A phenylalanine on a strand of integrin beta-4 lies near the middle of the site studied here, with a largely hydrophobic strand beside it and arginines and glutamates nearby. Mutations were tested in a nanobody directed at this surface. All structures and binding effects described here were inferred by computation, and none was observed experimentally.

Target sequence: GSSGSSGSHDSRLTAGVPDTPTRLVFSALGPTSLRVSWQEPRCERPLQGYSVEYQLLNGGELHRLNIPNPAQTSVVVEDLLPNHSYVFRVRAQSQEGWGREREGVITIESQVSGPSSG

Starting nanobody: QVQLVESVGGLVQPGDSLRLSCAASGPTSGISGMAWFRQVPGKEREFVSHIFRGGRTIYADSVEGRFTISRDSAKRTVYLQMNTLAPEDTAAYYCAAVESKGGLIVIGDDLDSWGQGTLVTVSS

Backbone model:
């Protein structure tokens, strides 16, 4: 089996669930907000939407944004703390279930008034 | 482009410790920190730890308390001290340079500079 891969993205995967979203991109919209964008993953079945989950790294509360529109491949996230690291996870859904998530860790740096020029 | 070279990993027993290093050479303008990732065959790469330019550190939940990232700025080298290793820590470990883009630090997707990886195997 040379065509069998060691990953879970082969034909031995759950048929009909979406692949992992690709090209996870983050853009800061301000010190407490950002846009999360992704590329539509491959799926044998029609996509039904996405889930975007996030929480403070090593933190408590998990936040979930459900995106029932499969044509929507971005979302704005607000009320983030600057200089705090968040883990974001994005996955897609079909009628067969949820695919595997893609994860990113992000931090919005805050400009700290320090010894600039000085 | 910055070049990253990881130290040799190893085969160890559960409960052992191992230290990895990642030496950076070449241009480092724009680099805001260094990260470690790991990848188990058949799975996506996962974040392990990161050290910011100012020295602050962050860790994935699965390694917090057991792993420590540190930096020797004079040697341009980042270290990952891995204590209390368990079989689930078996993976290829990669160091990566992390850039800040307009004040945003993204660790996980599309990093531009990676080491070639080093295998750590913890016997079961």

Residues are numbered sequentially along each chain, without an antibody numbering scheme. At the start, the nanobody's CDR3 loop ran alongside the target's Val105 to Glu109, pairing backbone to backbone, while CDR2 and the framework lay near the target's Leu57 and Asn58. Each candidate was compared with the parent sequence, the best design up to that point.

## Candidate 1: Y59F

Computed binding went up with Y59F, in CDR2. The binder's Tyr59 had made a backbone hydrogen bond to the target's Asn58, whereas phenylalanine only grazed the target's Leu57. These contacts do not explain the gain. Y59F entered the parent sequence.

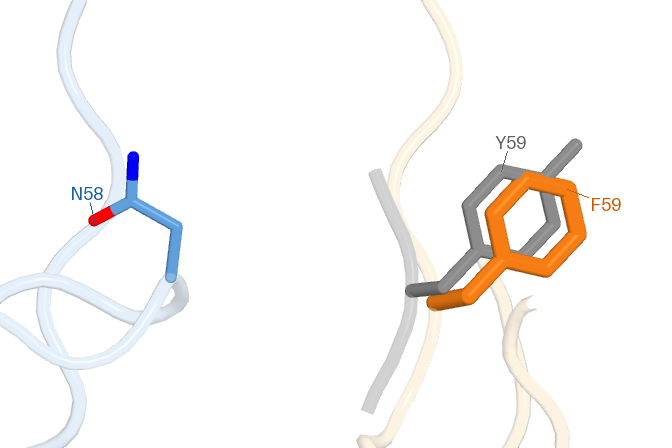
Y59F near the target's Asn58, with the old side chain in gray, the new one in orange and target residues in blue. These views use one predicted model apiece and draw its polar contacts as dashes; the description keeps to bonds found in a majority of the models.

## Candidate 2: V106T

V106T, in CDR3, sharply decreased predicted affinity. Like valine, threonine rested against the target's Phe26 and Ile106, but it replaced a methyl group with a hydroxyl. Burying that polar group in a hydrophobic patch was probably costly, and a hydrogen bond from the binder's Arg56 to the target's Asn83 backbone did not compensate. Valine stayed.

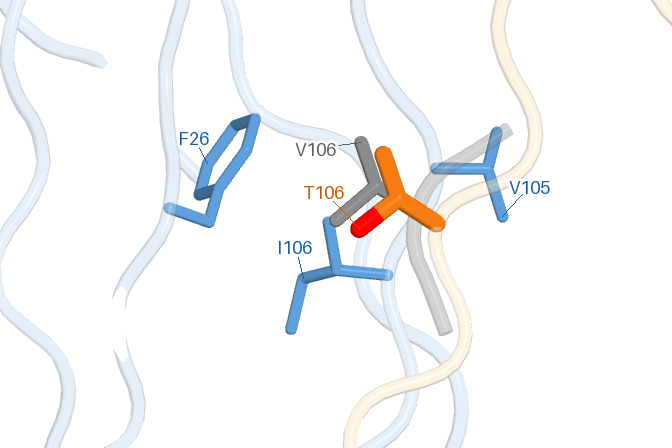
V106T beside the target's Phe26, Val105 and Ile106.

## Candidate 3: D110E

With D110E, in CDR3, computed binding was essentially unchanged. Aspartate had brushed the target's Leu24, and the longer glutamate found no stable partner. The binder's Ser100 also lost its hydrogen bond to the target's Glu109, apparently at little cost. The mutation was not adopted.

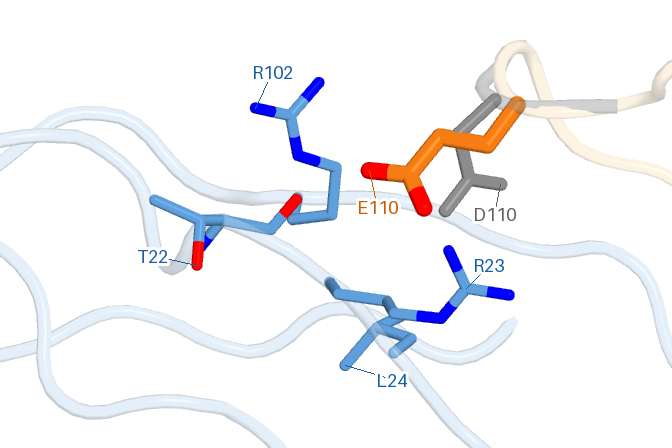
D110E near the target's Arg23, Leu24 and Arg102.

## Candidate 4: F52N+I107D

Predicted affinity decreased greatly with F52N+I107D. In CDR2, Phe52 had lain against the target's Thr107; in CDR3, Ile107 had both covered the target's Val105 and hydrogen-bonded to its backbone. The nanobody now took a different pose, with Asn52 hydrogen-bonded to the target's Glu109 and Asp107 in a salt bridge with the target's Arg102. These polar links seemed poor substitutes for packing and strand pairing, though neither mutation could be blamed separately. Both were discarded.

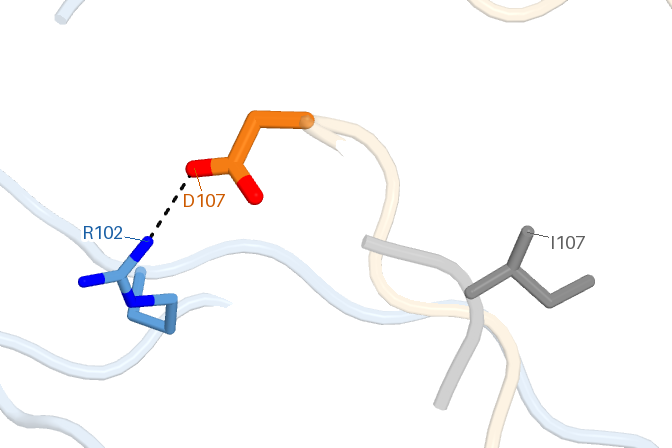
I107D and the target's Arg102, with the old binder superimposed on the new pose.

## Candidate 5: G108L

G108L left predicted affinity about where it was. This CDR3 glycine had only skimmed the target's Glu103. Leucine reached the target's Leu24, but the pose shifted, which may have offset the added hydrophobic contact. The parent sequence was retained.

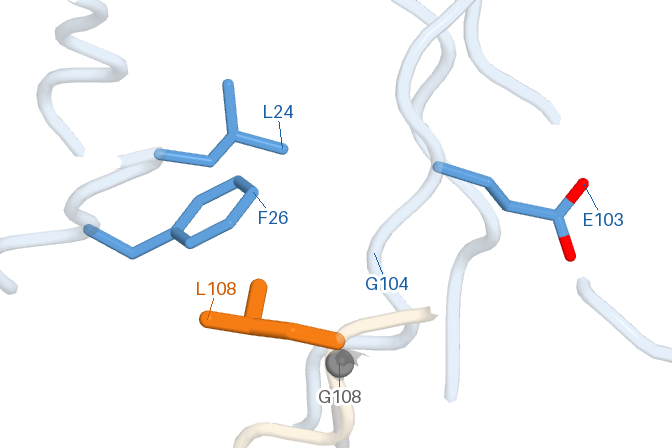
G108L among the target's Leu24, Phe26, Glu103 and Gly104.

## Candidate 6: I107V

Computed binding went down with I107V. The backbone hydrogen bond to the target's Val105 survived, but the side chain, one carbon shorter, no longer packed against that residue. The position thus appeared to need hydrophobic reach as well as strand pairing, and valine was rejected.

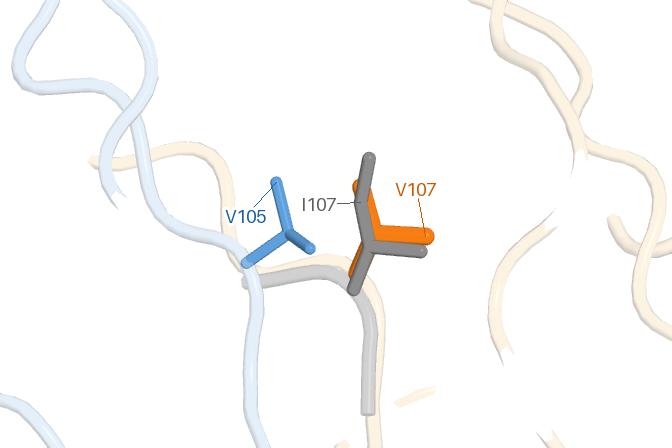
I107V opposite the target's Val105.

## Candidate 7: I107L+D110E

The pair I107L+D110E increased predicted affinity. Leucine preserved both the backbone bond and the packing with the target's Val105. The binder's Glu110 now leaned against the target's Arg23, where aspartate had just touched Leu24, while the bond from the binder's Ser100 to the target's Glu109 disappeared.

Because D110E alone had been neutral, leucine was the likelier source of the gain. However, the Arg23 contact had not formed with D110E alone, so the two may have cooperated. Both joined the parent sequence.

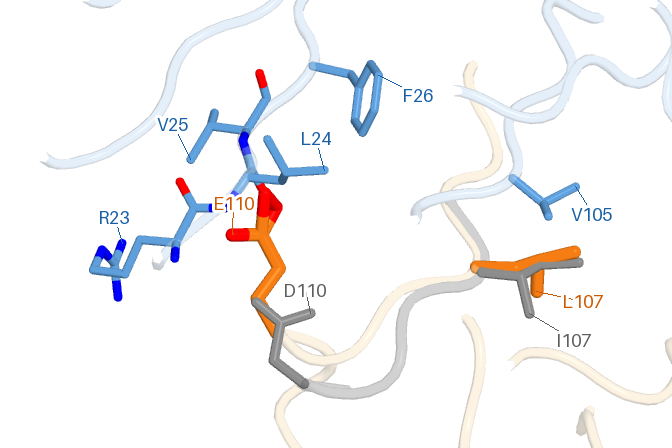
I107L+D110E with the target's Arg23, Leu24, Phe26 and Val105.

## Candidate 8: F52M+L104D

F52M+L104D sent computed binding steeply down. Phe52 had contacted the target's Thr107, and Leu104, in CDR3, had nestled among the target's Phe26, Ser27 and Ile108. No reliable pose emerged, so new contacts could not be assigned. A carboxylate in that largely nonpolar setting was a plausible cause, but methionine may have contributed. Neither mutation was kept.

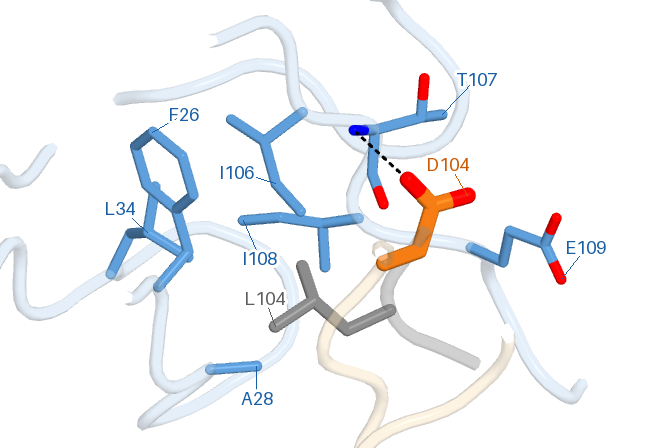
L104D with the target's Phe26, Ala28, Leu34 and Ile108.

## Candidate 9: L104I+E110H

A large decrease in predicted affinity followed L104I+E110H. Isoleucine still met the target's Phe26 and Ser27, but touched Ala28 in place of Ile108. Histidine gave up the contact with the target's Arg23 and only brushed Leu24, while the binder's Ser100 regained its bond to the target's Glu109. Branching closer to the backbone at 104, losing the acid at 110, or both could have been responsible. The pair was dropped.

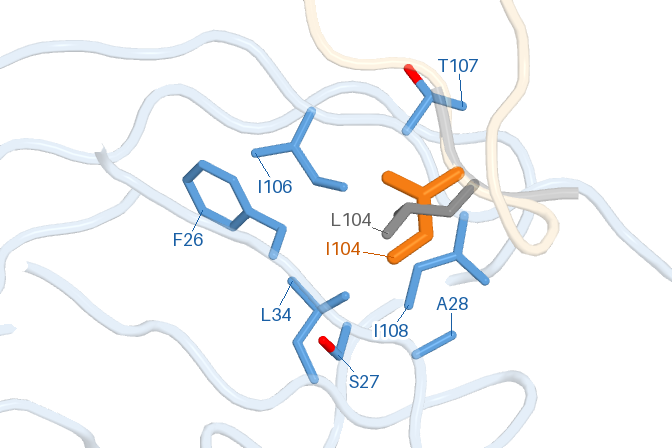
L104I against the target's Phe26, Ser27, Ala28 and Ile108.

## Candidate 10: G108N

Computed binding went up when G108N was introduced. Glycine had made only glancing contact with the target's Glu103 and Gly104, whereas asparagine hydrogen-bonded to the backbone of the target's Leu24. Leucine had reached the same residue in an earlier parent sequence without benefit, suggesting that a polar bond was more useful here than bulk. G108N was carried forward.

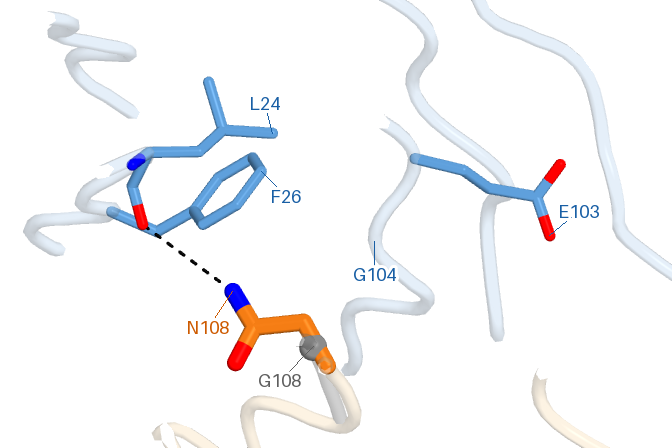
G108N among the target's Leu24, Phe26, Glu103 and Gly104.

## Candidate 11: L107A

L107A decreased predicted affinity. Like valine before it, alanine kept the backbone bond to the target's Val105 but lost the side-chain packing, again pointing to a need for length. The return of the bond between the binder's Ser100 and the target's Glu109 did not make up the loss, and leucine remained.

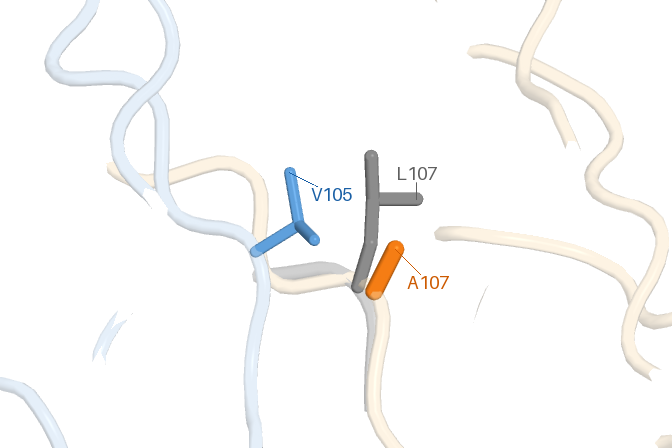
L107A opposite the target's Val105.

## Candidate 12: F52I+G102N

With F52I+G102N, computed binding went down. Isoleucine failed to maintain the contact that the aromatic ring had made with the target's Thr107. Asn102, replacing a CDR3 glycine with no steady partner, only grazed the target's Ala28, and the binder's Ser100 again bonded to the target's Glu109. Lost packing was one possible cause and lost glycine flexibility another. The parent sequence stood.

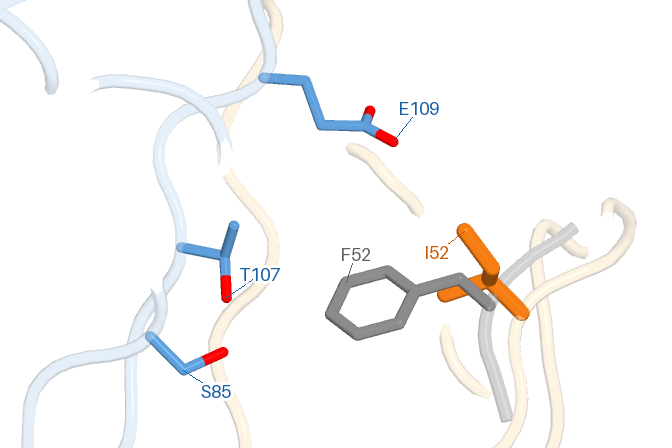
F52I near the target's Ser85, Thr107 and Glu109.

## Candidate 13: I58V+G102Y

Predicted affinity decreased for I58V+G102Y. In CDR2, Ile58 had packed against the target's Leu57, but the shorter valine made only faint contact with Leu57 and Ser85. Tyr102, like the glycine it replaced, had no lasting contact with the target. Weaker packing could account for the result, although both candidates that replaced Gly102 fared worse, so that change may also have mattered. Neither mutation was retained.

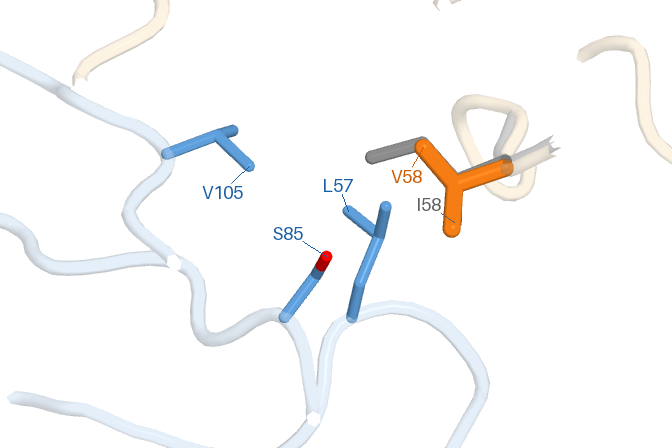
I58V beside the target's Leu57, Ser85 and Val105.

## Candidate 14: I105R

I105R, in CDR3, made little difference to computed binding. Arginine preserved the backbone bond to the target's Thr107 and the packing on its Glu109, adding a salt bridge to that glutamate, to which the binder's Ser100 also bonded. However, the binder's Phe52 lost contact with the target's Thr107, and framework residue Glu44 exchanged its salt bridge with the target's Arg102 for a hydrogen bond and packing with Thr20. Gains and losses may have cancelled. Isoleucine was kept.

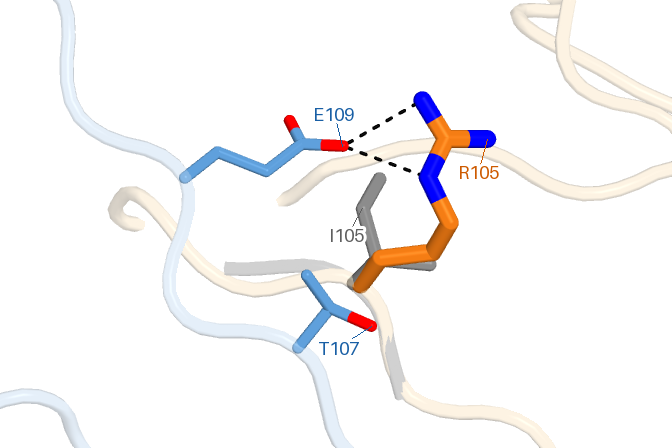
I105R with the target's Thr107 and Glu109.

## Candidate 15: G103L

Predicted affinity held roughly steady with G103L, in CDR3. Leucine kept glycine's backbone bond to the target's Glu109 and added packing against Glu109, Ser110 and Gln111, while the binder's Glu44 lost its salt bridge to the target's Arg102. Covering these polar residues probably offered little hydrophobic reward. The mutation was not adopted.

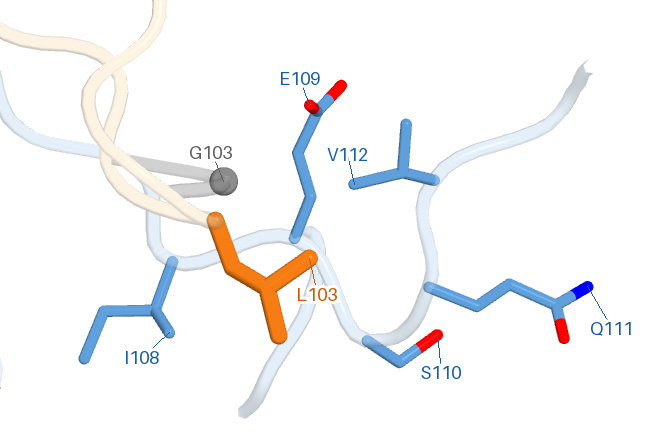
G103L along the target's Glu109, Ser110 and Gln111.

## The resulting design

The best design was candidate 10, carrying Y59F+I107L+G108N+D110E. Its predicted affinity was far higher than that of the starting nanobody, and its interface was modelled with confidence.

Final nanobody: QVQLVESVGGLVQPGDSLRLSCAASGPTSGISGMAWFRQVPGKEREFVSHIFRGGRTIFADSVEGRFTISRDSAKRTVYLQMNTLAPEDTAAYYCAAVESKGGLIVLNDELDSWGQGTLVTVSS

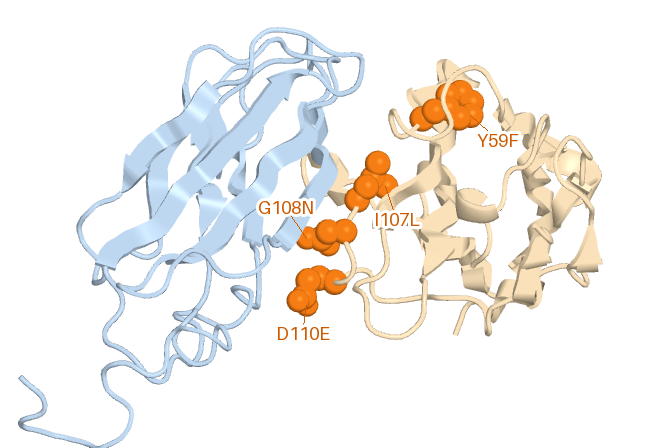
The final complex, with the target in pale blue, the binder in pale orange and side chains that differ from the start as orange spheres.

The predictions favored a CDR3 that paired as a strand, with binder positions 103, 105 and 107 bonded to the backbone of the target's Glu109, Thr107 and Val105, respectively. Around the target's Phe26, they favored nonpolar side chains, leucine at binder position 104 and valine at 106. Position 107 called for a hydrophobic side chain long enough to cover the target's Val105, with leucine in the best design.

Polar groups suited the margins: the binder's Asn108 bonded to the target's Leu24 backbone, Glu110 lay against its Arg23, Asp109 paired with its Arg102, and Glu44 with its Arg100 and Arg102. Phenylalanine was preferred to tyrosine at binder position 59. The binder's Phe52, Ile58 and Gly102 seemed worth preserving, though each was changed only alongside another mutation.

The models argued against placing polar groups in the Phe26 patch or shortening the side chain at binder position 107. Extra bulk at 103 or 108 and a positive charge at 105 were tolerated, but brought no predicted gain in binding.